The target is a STAS/SEC14 domain-containing protein from Catalimonadaceae.

Target sequence: MEYFKNEFAMINYLDDVKTVELVWKQTTNSQKYREIFAKGVEALEKYQISNWLSDTTDQGLVSPEDRKWLESHMIPTAVQKGLRNIAVLVSKDVFKKYYVDSVRKHVEKSHLCMQYFDKREDAIQWLNEINNARLAQSA

Starting minibinder: SEEQFRRVREEQESFARGKQRFLDLNQRLYDAGEITEAQYNAHLADMYETQRIFEADVVAEEARIRAQ

Predicted structure:
Amino acid sequence: MEYFKNEFAMINYLDDVKTVELVWKQTTNSQKYREIFAKGVEALEKYQISNWLSDTTDQGLVSPEDRKWLESHMIPTAVQKGLRNIAVLVSKDVFKKYYVDSVRKHVEKSHLCMQYFDKREDAIQWLNEINNARLAQSA
Amino acid sequence: SEEQFRRVREEQESFARGKQRFLDLNQRLYDAGEITEAQYNAHLADMYETQRIFEADVVAEEARIRAQ
């Protein structure tokens, strides 16, 4: 289900895996970058979920200032809203893998489970496994 | 083994192609006036840091292969 879309990104709610999906399309300025994440956090809260899938395969450049904002503001805010698990879809492009990973390493010490995938189906399977484990615990 | 070194070379080639696309994009955005000189230079610093990490991993992997 489409939650938000513009020329820079698309946000979907994946009900089958209880996940907010953020699909990056290209480079954006800081204002749009932050607005898009705010829409994603809005969706987390609306659907009362803890899973996030970030598709970075076509993501453009991210400024150092925006990475700091992500670490110091967006991630803590999302955790307060219930975020616990992040799947990151990265391209097989070796440079992109290293570039995205360097951005994400500053986040690894947060209170999140974070996992990298190069195939969307593997990311979805991981999110399903998390959800099935949660259901078993709540029974 | 020769196959292990070949895989390292293939990763280096893939890295170089992706690096060039990143550099080209950064230059295009700057030339079009879509980013500032400070942003342009910050993106370059990010690329150089990314390259340093990758090159360190290549050195480490080559050493592991030679030790076998």

Every structure and every effect on binding here comes from a computer prediction, not a measurement.

## Round 1: position 25

Q: The binder's Leu25, in its first helix, rests against Leu61 in a target loop. How does predicted affinity change on mutating leucine 25 to glutamate?

A: It rises, and this becomes the parent sequence. Glu25 still touches the target's Leu61 and adds a hydrogen bond to its Thr27. Glutamate probably suits the spot because its carbon stem can cover a leucine while its tip reaches a hydroxyl.

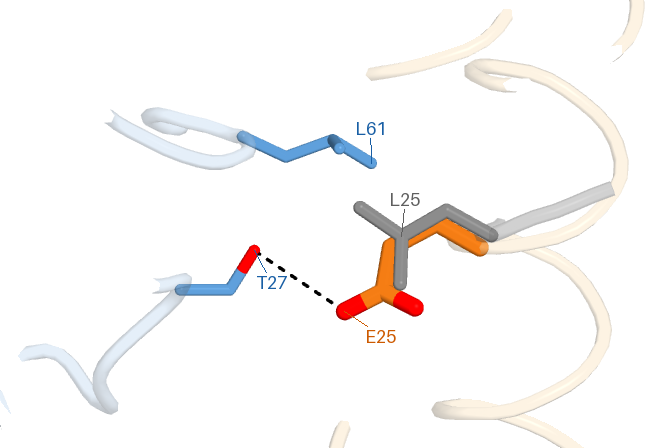
Leucine 25 to glutamate beside the target's Thr27 and Leu61, with the old side chain gray, the new one orange and target residues blue. These views use one predicted model apiece and draw its polar contacts as dashes; the text goes by what most predictions agree on, which may be fewer bonds.

## Round 2: position 46

Q: In the binder's second helix, Asp46 forms a salt bridge with the target's Arg67. How would you characterise the effect of aspartate 46 to asparagine?

A: Neutral: predicted binding is essentially unaltered, so Asp46 stays. Asn46 gives up the salt bridge but hydrogen-bonds to the backbone of the target's Val62 and touches its Pro64. The binder's Phe22 also picks up the target's Gly60 and Lys96. The gains and the loss may simply cancel.

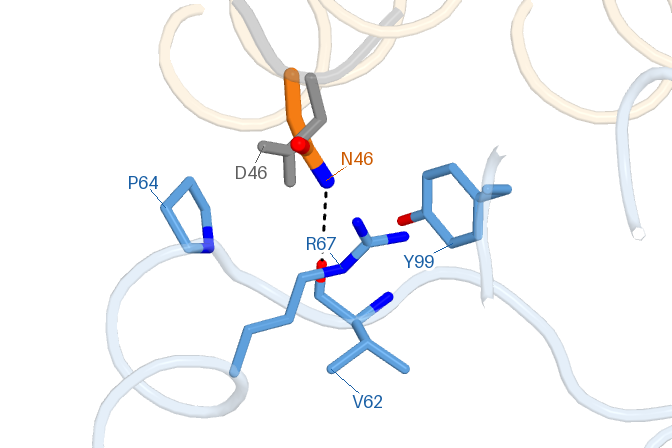
Aspartate 46 to asparagine, with the target's Val62, Pro64, Arg67 and Tyr99.

## Round 3: position 42

Q: The binder's Ala42, in the second helix, sits on the target's Pro64. Assume we mutate alanine 42 to tyrosine. Is binding predicted to drop?

A: No, it is predicted to stay level, and the parent sequence is unchanged. The much larger ring finds only the same proline, which suggests that extra bulk has little to grip here.

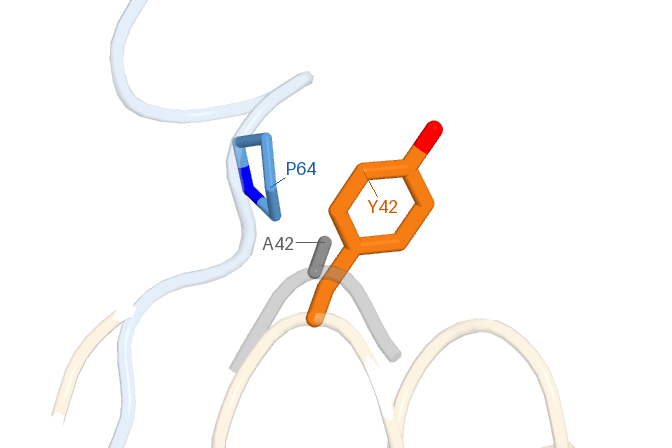
Alanine 42 to tyrosine, next to the target's Pro64.

## Round 4: positions 14 and 43

Q: The binder's Ser14, in the first helix, touches the target's Val94, and its His43, in the second, touches Leu61. What is the consequence of serine 14 to asparagine plus histidine 43 to tyrosine?

A: Enhanced binding is predicted, and both mutations join the parent sequence. Asn14 hydrogen-bonds to the backbone of the target's Val94, though serine does that in some models too. Tyr43 spreads along the target's Leu61, Val62 and Ser63, and the binder's Asp46 now meets the target's Tyr99. Wider coverage of the loop is a plausible reason, but the two mutations' shares cannot be separated.

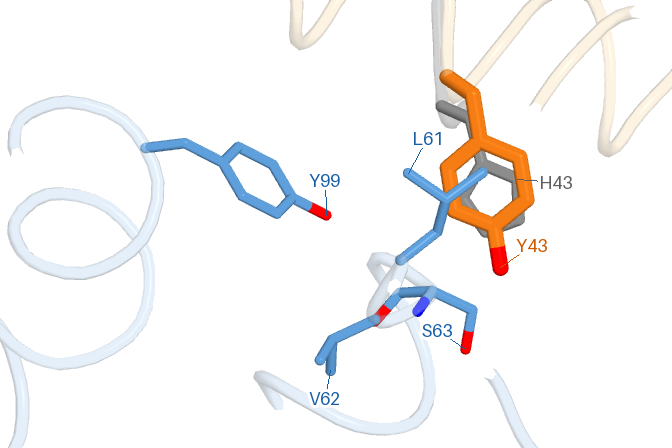
Histidine 43 to tyrosine, with the target's Leu61, Val62, Ser63 and Tyr99.

## Round 5: positions 29 and 54

Q: Leu29, in the binder's first helix, contacts the target's Thr27. Phe54, in the second, lies against the target's helical Val94 and Tyr98. Should leucine 29 to lysine with phenylalanine 54 to tryptophan bind worse than the parent sequence?

A: Yes, the prediction is worse, and neither is kept. Both new side chains touch the same partners as before, so the contacts do not explain the loss. The larger ring may fit less well, or the new charge may be unwelcome.

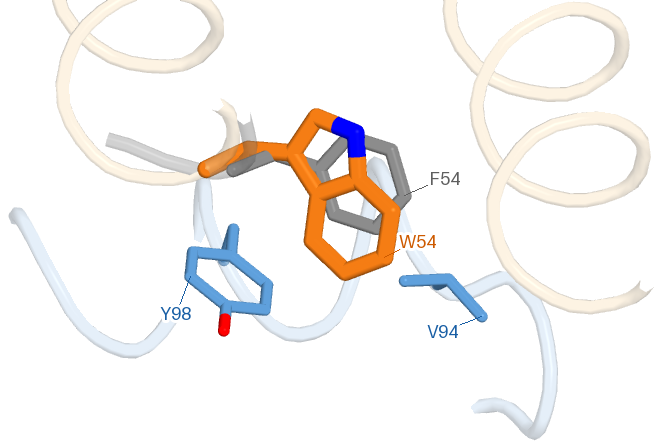
Phenylalanine 54 to tryptophan, against the target's Val94 and Tyr98.

## Round 6: position 42

Q: The binder's Ala42 still rests on the target's Pro64. True or false: alanine 42 to glutamate would boost affinity.

A: False; predicted affinity stays level, and alanine remains for now. Glu42 touches that proline and gains no other partner. With small, aromatic and acidic side chains all faring alike, this position looks permissive.

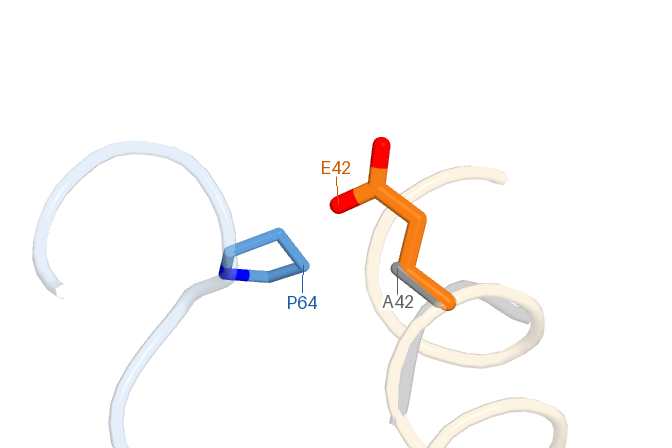
Alanine 42 to glutamate, next to the target's Pro64.

## Round 7: positions 14 and 22

Q: The binder's Asn14 touches the target's Val94 and hydrogen-bonds to its backbone. Phe22, also in the first helix, contacts the target's Leu61, Phe95 and Tyr99. What happens to predicted affinity with asparagine 14 to serine and phenylalanine 22 to aspartate?

A: It holds steady, so the parent sequence stands. Ser14 keeps both interactions with the target's Val94. Asp22 loses the target's Tyr99 but keeps Leu61 and Phe95 and forms a salt bridge with Lys96, a lysine that now also lies near the binder's like-charged Arg21. The new charge pair may make up for the missing ring.

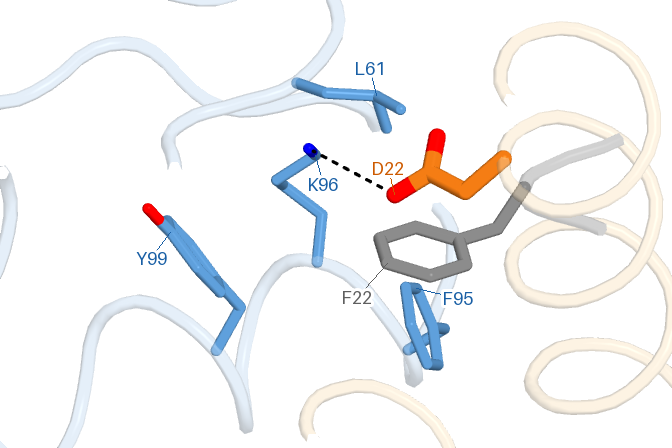
Phenylalanine 22 to aspartate, among the target's Leu61, Phe95, Lys96 and Tyr99.

## Round 8: positions 15 and 42

Q: Phe15, in the binder's first helix, lies on the target's Val94 and Phe95, while Ala42 touches the target's Pro64. What is the effect of phenylalanine 15 to histidine together with alanine 42 to glutamate?

A: Unfavourable: predicted binding suffers, and the pair is dropped. His15 holds on to the target's Phe95 but loses Val94, while Glu42 stays on Pro64. The binder's Tyr43 also slips off the target's Val62, and Asp46 trades the target's Tyr99 for Pro64. Glu42 is neutral by itself, so histidine is the likely cause: a smaller, polar ring covers this greasy patch poorly.

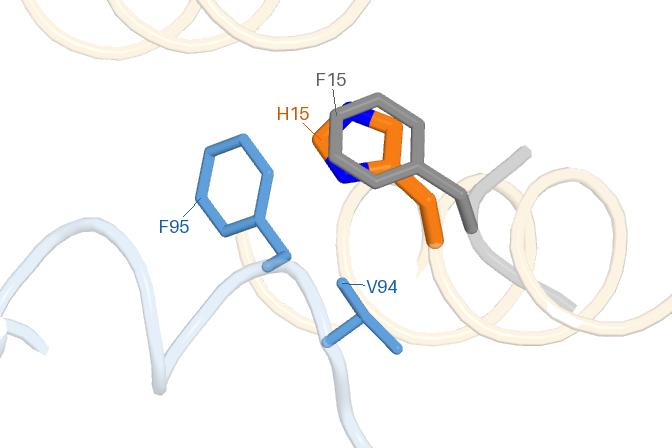
Phenylalanine 15 to histidine, with the target's Val94 and Phe95.

## Round 9: positions 29 and 57

Q: The binder's Leu29 contacts the target's Thr27. Asp57, in the second helix, leans on the target's Tyr98 and hydrogen-bonds to it. Assume we introduce leucine 29 to glutamate and aspartate 57 to glutamate. Is binding predicted to drop?

A: Yes, it is predicted to drop, so both are discarded. Glu29 only grazes the target's Thr27 and Leu61, and the binder's Asn26 loses hold of that leucine. Glu57 still touches the target's Tyr98 but without the hydrogen bond, perhaps because it is one carbon too long. Either mutation could be responsible.

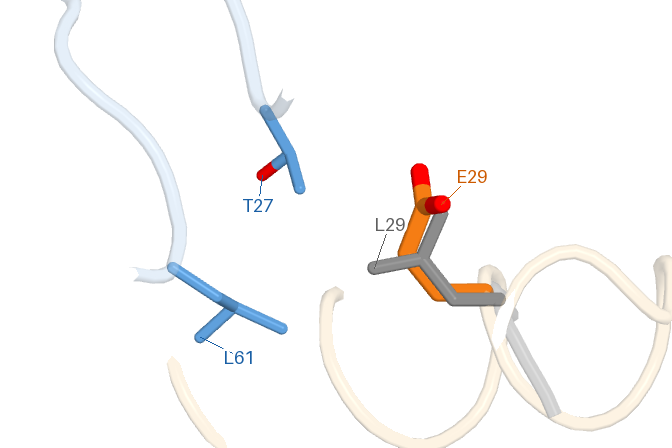
Leucine 29 to glutamate, near the target's Thr27 and Leu61.

## Round 10: positions 42 and 47

Q: In the binder's second helix, Ala42 touches the target's Pro64 and Met47 touches its Phe95. What follows from alanine 42 to glutamate combined with methionine 47 to leucine?

A: Predicted binding is enhanced, and both enter the parent sequence. Glu42 stays on the proline, while Leu47 reaches the target's Leu61 and Tyr99 as well as Phe95. Elsewhere the binder's Phe15 gains the target's Tyr98 and Phe22 gains Gly60 and Lys96, although Tyr43 loses Val62 and Asp46 loses Tyr99. Since Glu42 alone makes little difference, leucine probably drives the gain, its branched shape filling the space between three hydrophobic neighbours.

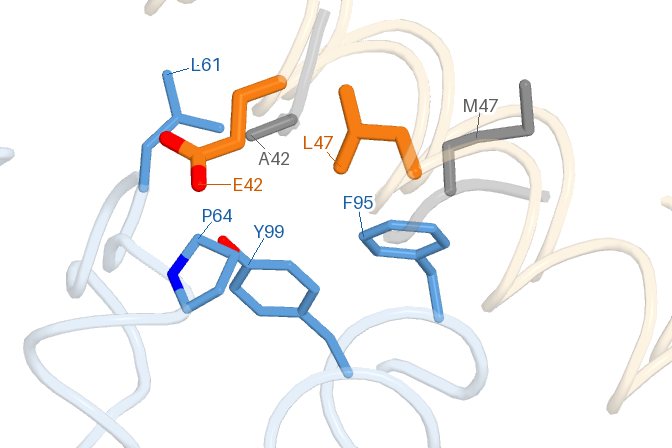
Methionine 47 to leucine and alanine 42 to glutamate, with the target's Leu61, Pro64, Phe95 and Tyr99.

## Round 11: position 15

Q: The binder's Phe15 now spans the target's Val94, Phe95 and Tyr98. Should phenylalanine 15 to isoleucine bind worse than the parent sequence?

A: Yes, it is expected to bind worse, and Phe15 stays. Ile15 keeps the target's Val94 and Phe95 but falls short of Tyr98, and the binder's Asn14 loses its hydrogen bond to the Val94 backbone. Taken with the histidine result, this suggests the site needs both the reach and the nonpolar face of phenylalanine.

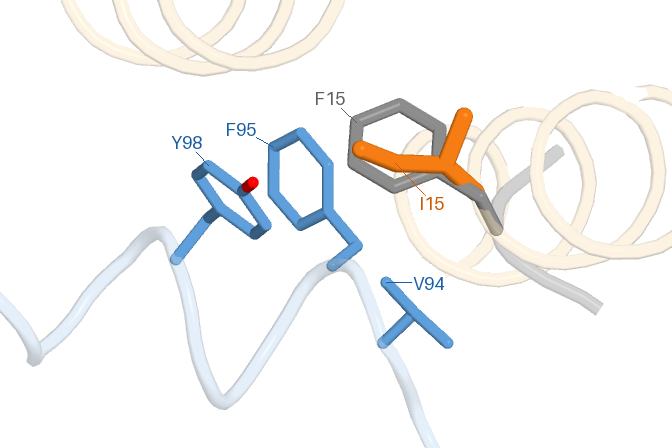
Phenylalanine 15 to isoleucine, with the target's Val94, Phe95 and Tyr98.

## Round 12: positions 42 and 54

Q: The binder's Glu42 sits on the target's Pro64, and its Phe54 on the target's Val94 and Tyr98. True or false: glutamate 42 to phenylalanine with phenylalanine 54 to tyrosine would boost affinity.

A: False; predicted affinity goes down, and neither is adopted. Phe42 leaves the proline and just brushes the target's Glu65. Tyr54 keeps both partners, but the binder's Asn14 loses a hydrogen bond to the backbone of the target's Lys92. Position 42 has been tolerant, which casts some suspicion on the added hydroxyl at 54, though this pair cannot settle it.

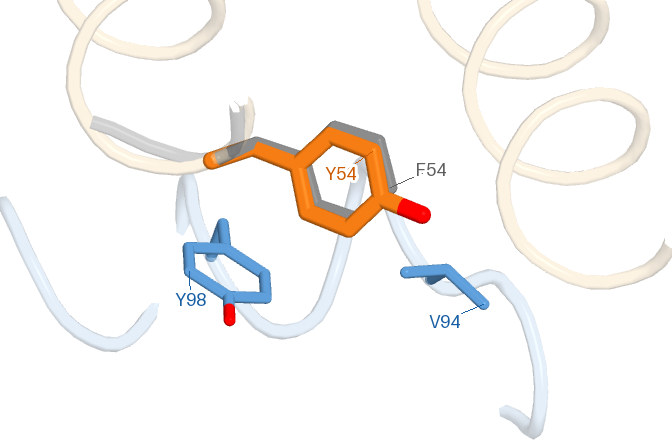
Phenylalanine 54 to tyrosine, against the target's Val94 and Tyr98.

## Round 13: positions 19 and 22

Q: In the binder's first helix, Lys19 touches the target's Phe95, and Phe22 contacts its Gly60, Leu61, Phe95, Lys96 and Tyr99. How does predicted affinity respond to lysine 19 to leucine plus phenylalanine 22 to tyrosine?

A: It rises, giving a new parent sequence. Leu19 offers the target's Phe95 a fully nonpolar neighbour. Tyr22 still lies against the target's Gly60, Leu61, Phe95 and Tyr99, and now hydrogen-bonds to Lys96 and the backbone of Gln59. As with aspartate earlier, a polar group at 22 finds that lysine, this time without sacrificing the ring. Either mutation, or both, may supply the gain.

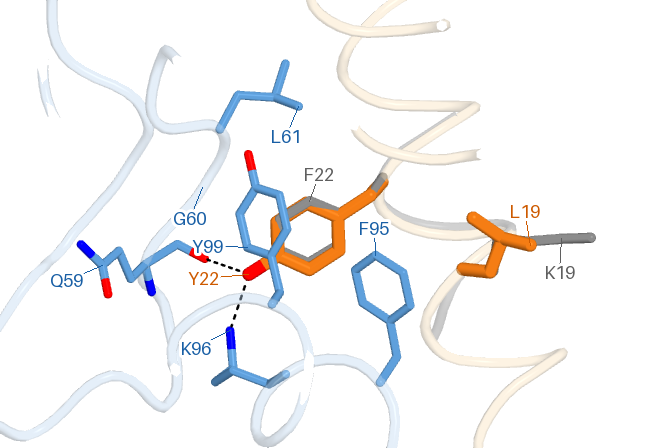
Phenylalanine 22 to tyrosine and lysine 19 to leucine, with the target's Gln59, Gly60, Leu61, Phe95, Lys96 and Tyr99.

## Round 14: positions 11 and 54

Q: Glu11, in the binder's first helix, only skims the target's Val94, while Phe54 rests on the target's Val94 and Tyr98. How would you characterise glutamate 11 to leucine with phenylalanine 54 to isoleucine?

A: Strongly unfavourable: predicted binding suffers badly, and both are set aside. Leu11 remains marginal. Ile54 keeps the target's Tyr98 but swaps Val94 for Phe95. The binder's Phe15 loses the target's Tyr98, and Tyr22 loses both Tyr99 and the hydrogen bond to Gln59. Removing the ring at 54 may unsettle the wider interface, though Leu11 could contribute.

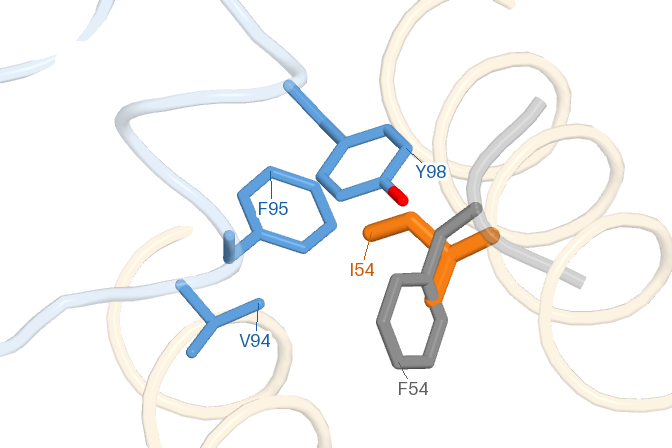
Phenylalanine 54 to isoleucine, with the target's Val94, Phe95 and Tyr98.

## Round 15: positions 47 and 54

Q: The binder's Leu47 nestles among the target's Leu61, Phe95 and Tyr99, and Phe54 covers the target's Val94 and Tyr98. Assume leucine 47 to tyrosine and phenylalanine 54 to threonine. Is binding predicted to drop?

A: Yes, it is predicted to drop steeply, and the parent sequence is retained. The binder cannot be placed reliably on the target, so there are no new contacts to trust. Tyrosine might crowd the space leucine fills, and threonine might leave a hydrophobic surface bare.

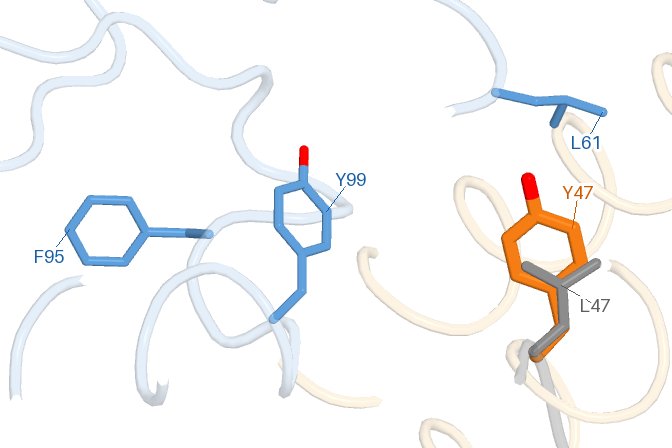
Leucine 47 to tyrosine, with the target's Leu61, Phe95 and Tyr99.

## Round 16: positions 22 and 54

Q: The binder's Tyr22 contacts the target's Gly60, Leu61, Phe95 and Tyr99 and hydrogen-bonds to Gln59 and Lys96. Phe54 lies on the target's Val94 and Tyr98. What is the consequence of tyrosine 22 to glutamine with phenylalanine 54 to arginine?

A: Greatly reduced binding is predicted, and neither is kept. Again the modelled arrangement is too uncertain to read. Two aromatic rings go at once, but position 22 has tolerated aspartate in an earlier design, so a charge on the hydrophobic patch at 54 seems the likelier problem.

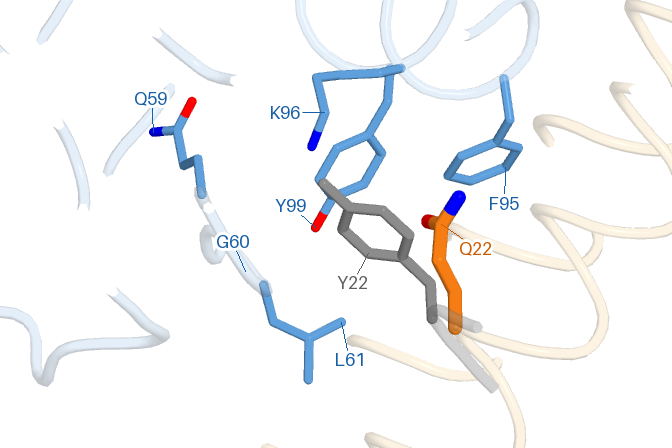
Tyrosine 22 to glutamine, laid onto the earlier design's pose, with the target's Gln59, Gly60, Leu61, Phe95, Lys96 and Tyr99.

## The resulting design

The best design is the one from round 13, which is predicted to bind far better than the start, with a confidently modelled interface. It carries Asn14, Leu19, Tyr22, Glu25, Glu42, Tyr43 and Leu47.

Final sequence: SEEQFRRVREEQENFARGLQRYLDENQRLYDAGEITEAQYNEYLADLYETQRIFEADVVAEEARIRAQ

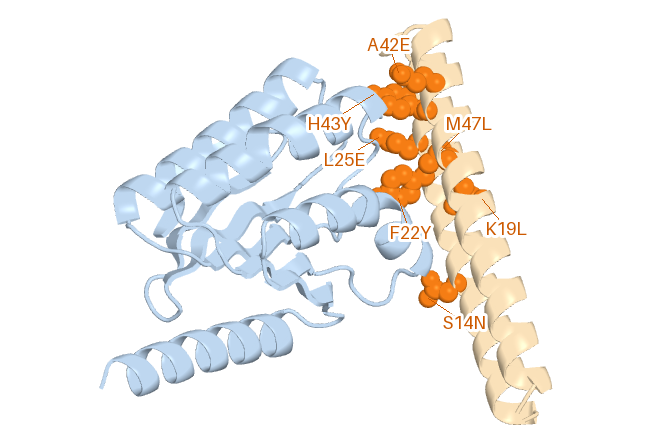
The whole final complex, with the target pale blue, the binder pale orange and the side chains that differ from the start as orange spheres.

## What this target wants

The predictions favor hydrophobic cover for the target's Val94, Phe95, Tyr98 and Tyr99, together with Leu61 in the nearby loop. On the binder, that means phenylalanine at 15, leucine at 47 and phenylalanine at 54. Every variant replacing Phe54 fares worse, even with another aromatic, though each also carries a second mutation.

Around that core, the predictions favor side chains that combine packing with hydrogen bonding, such as the binder's Glu25 reaching the target's Thr27. Tyr22, reaching the target's Gln59 and Lys96, succeeds alongside Leu19. Tyr43, along the target's loop, succeeds alongside Asn14, which bonds to the target's backbone. The binder's position 42 accepts several kinds of side chain, and 46 does as well with asparagine as with aspartate.

The changes to avoid, on these predictions, are a smaller or more polar side chain at binder position 15 and any substitution at 54. On the weaker evidence of paired mutations, it also seems best to avoid a charge at 29, a bulky ring at 47 and a longer acid at 57.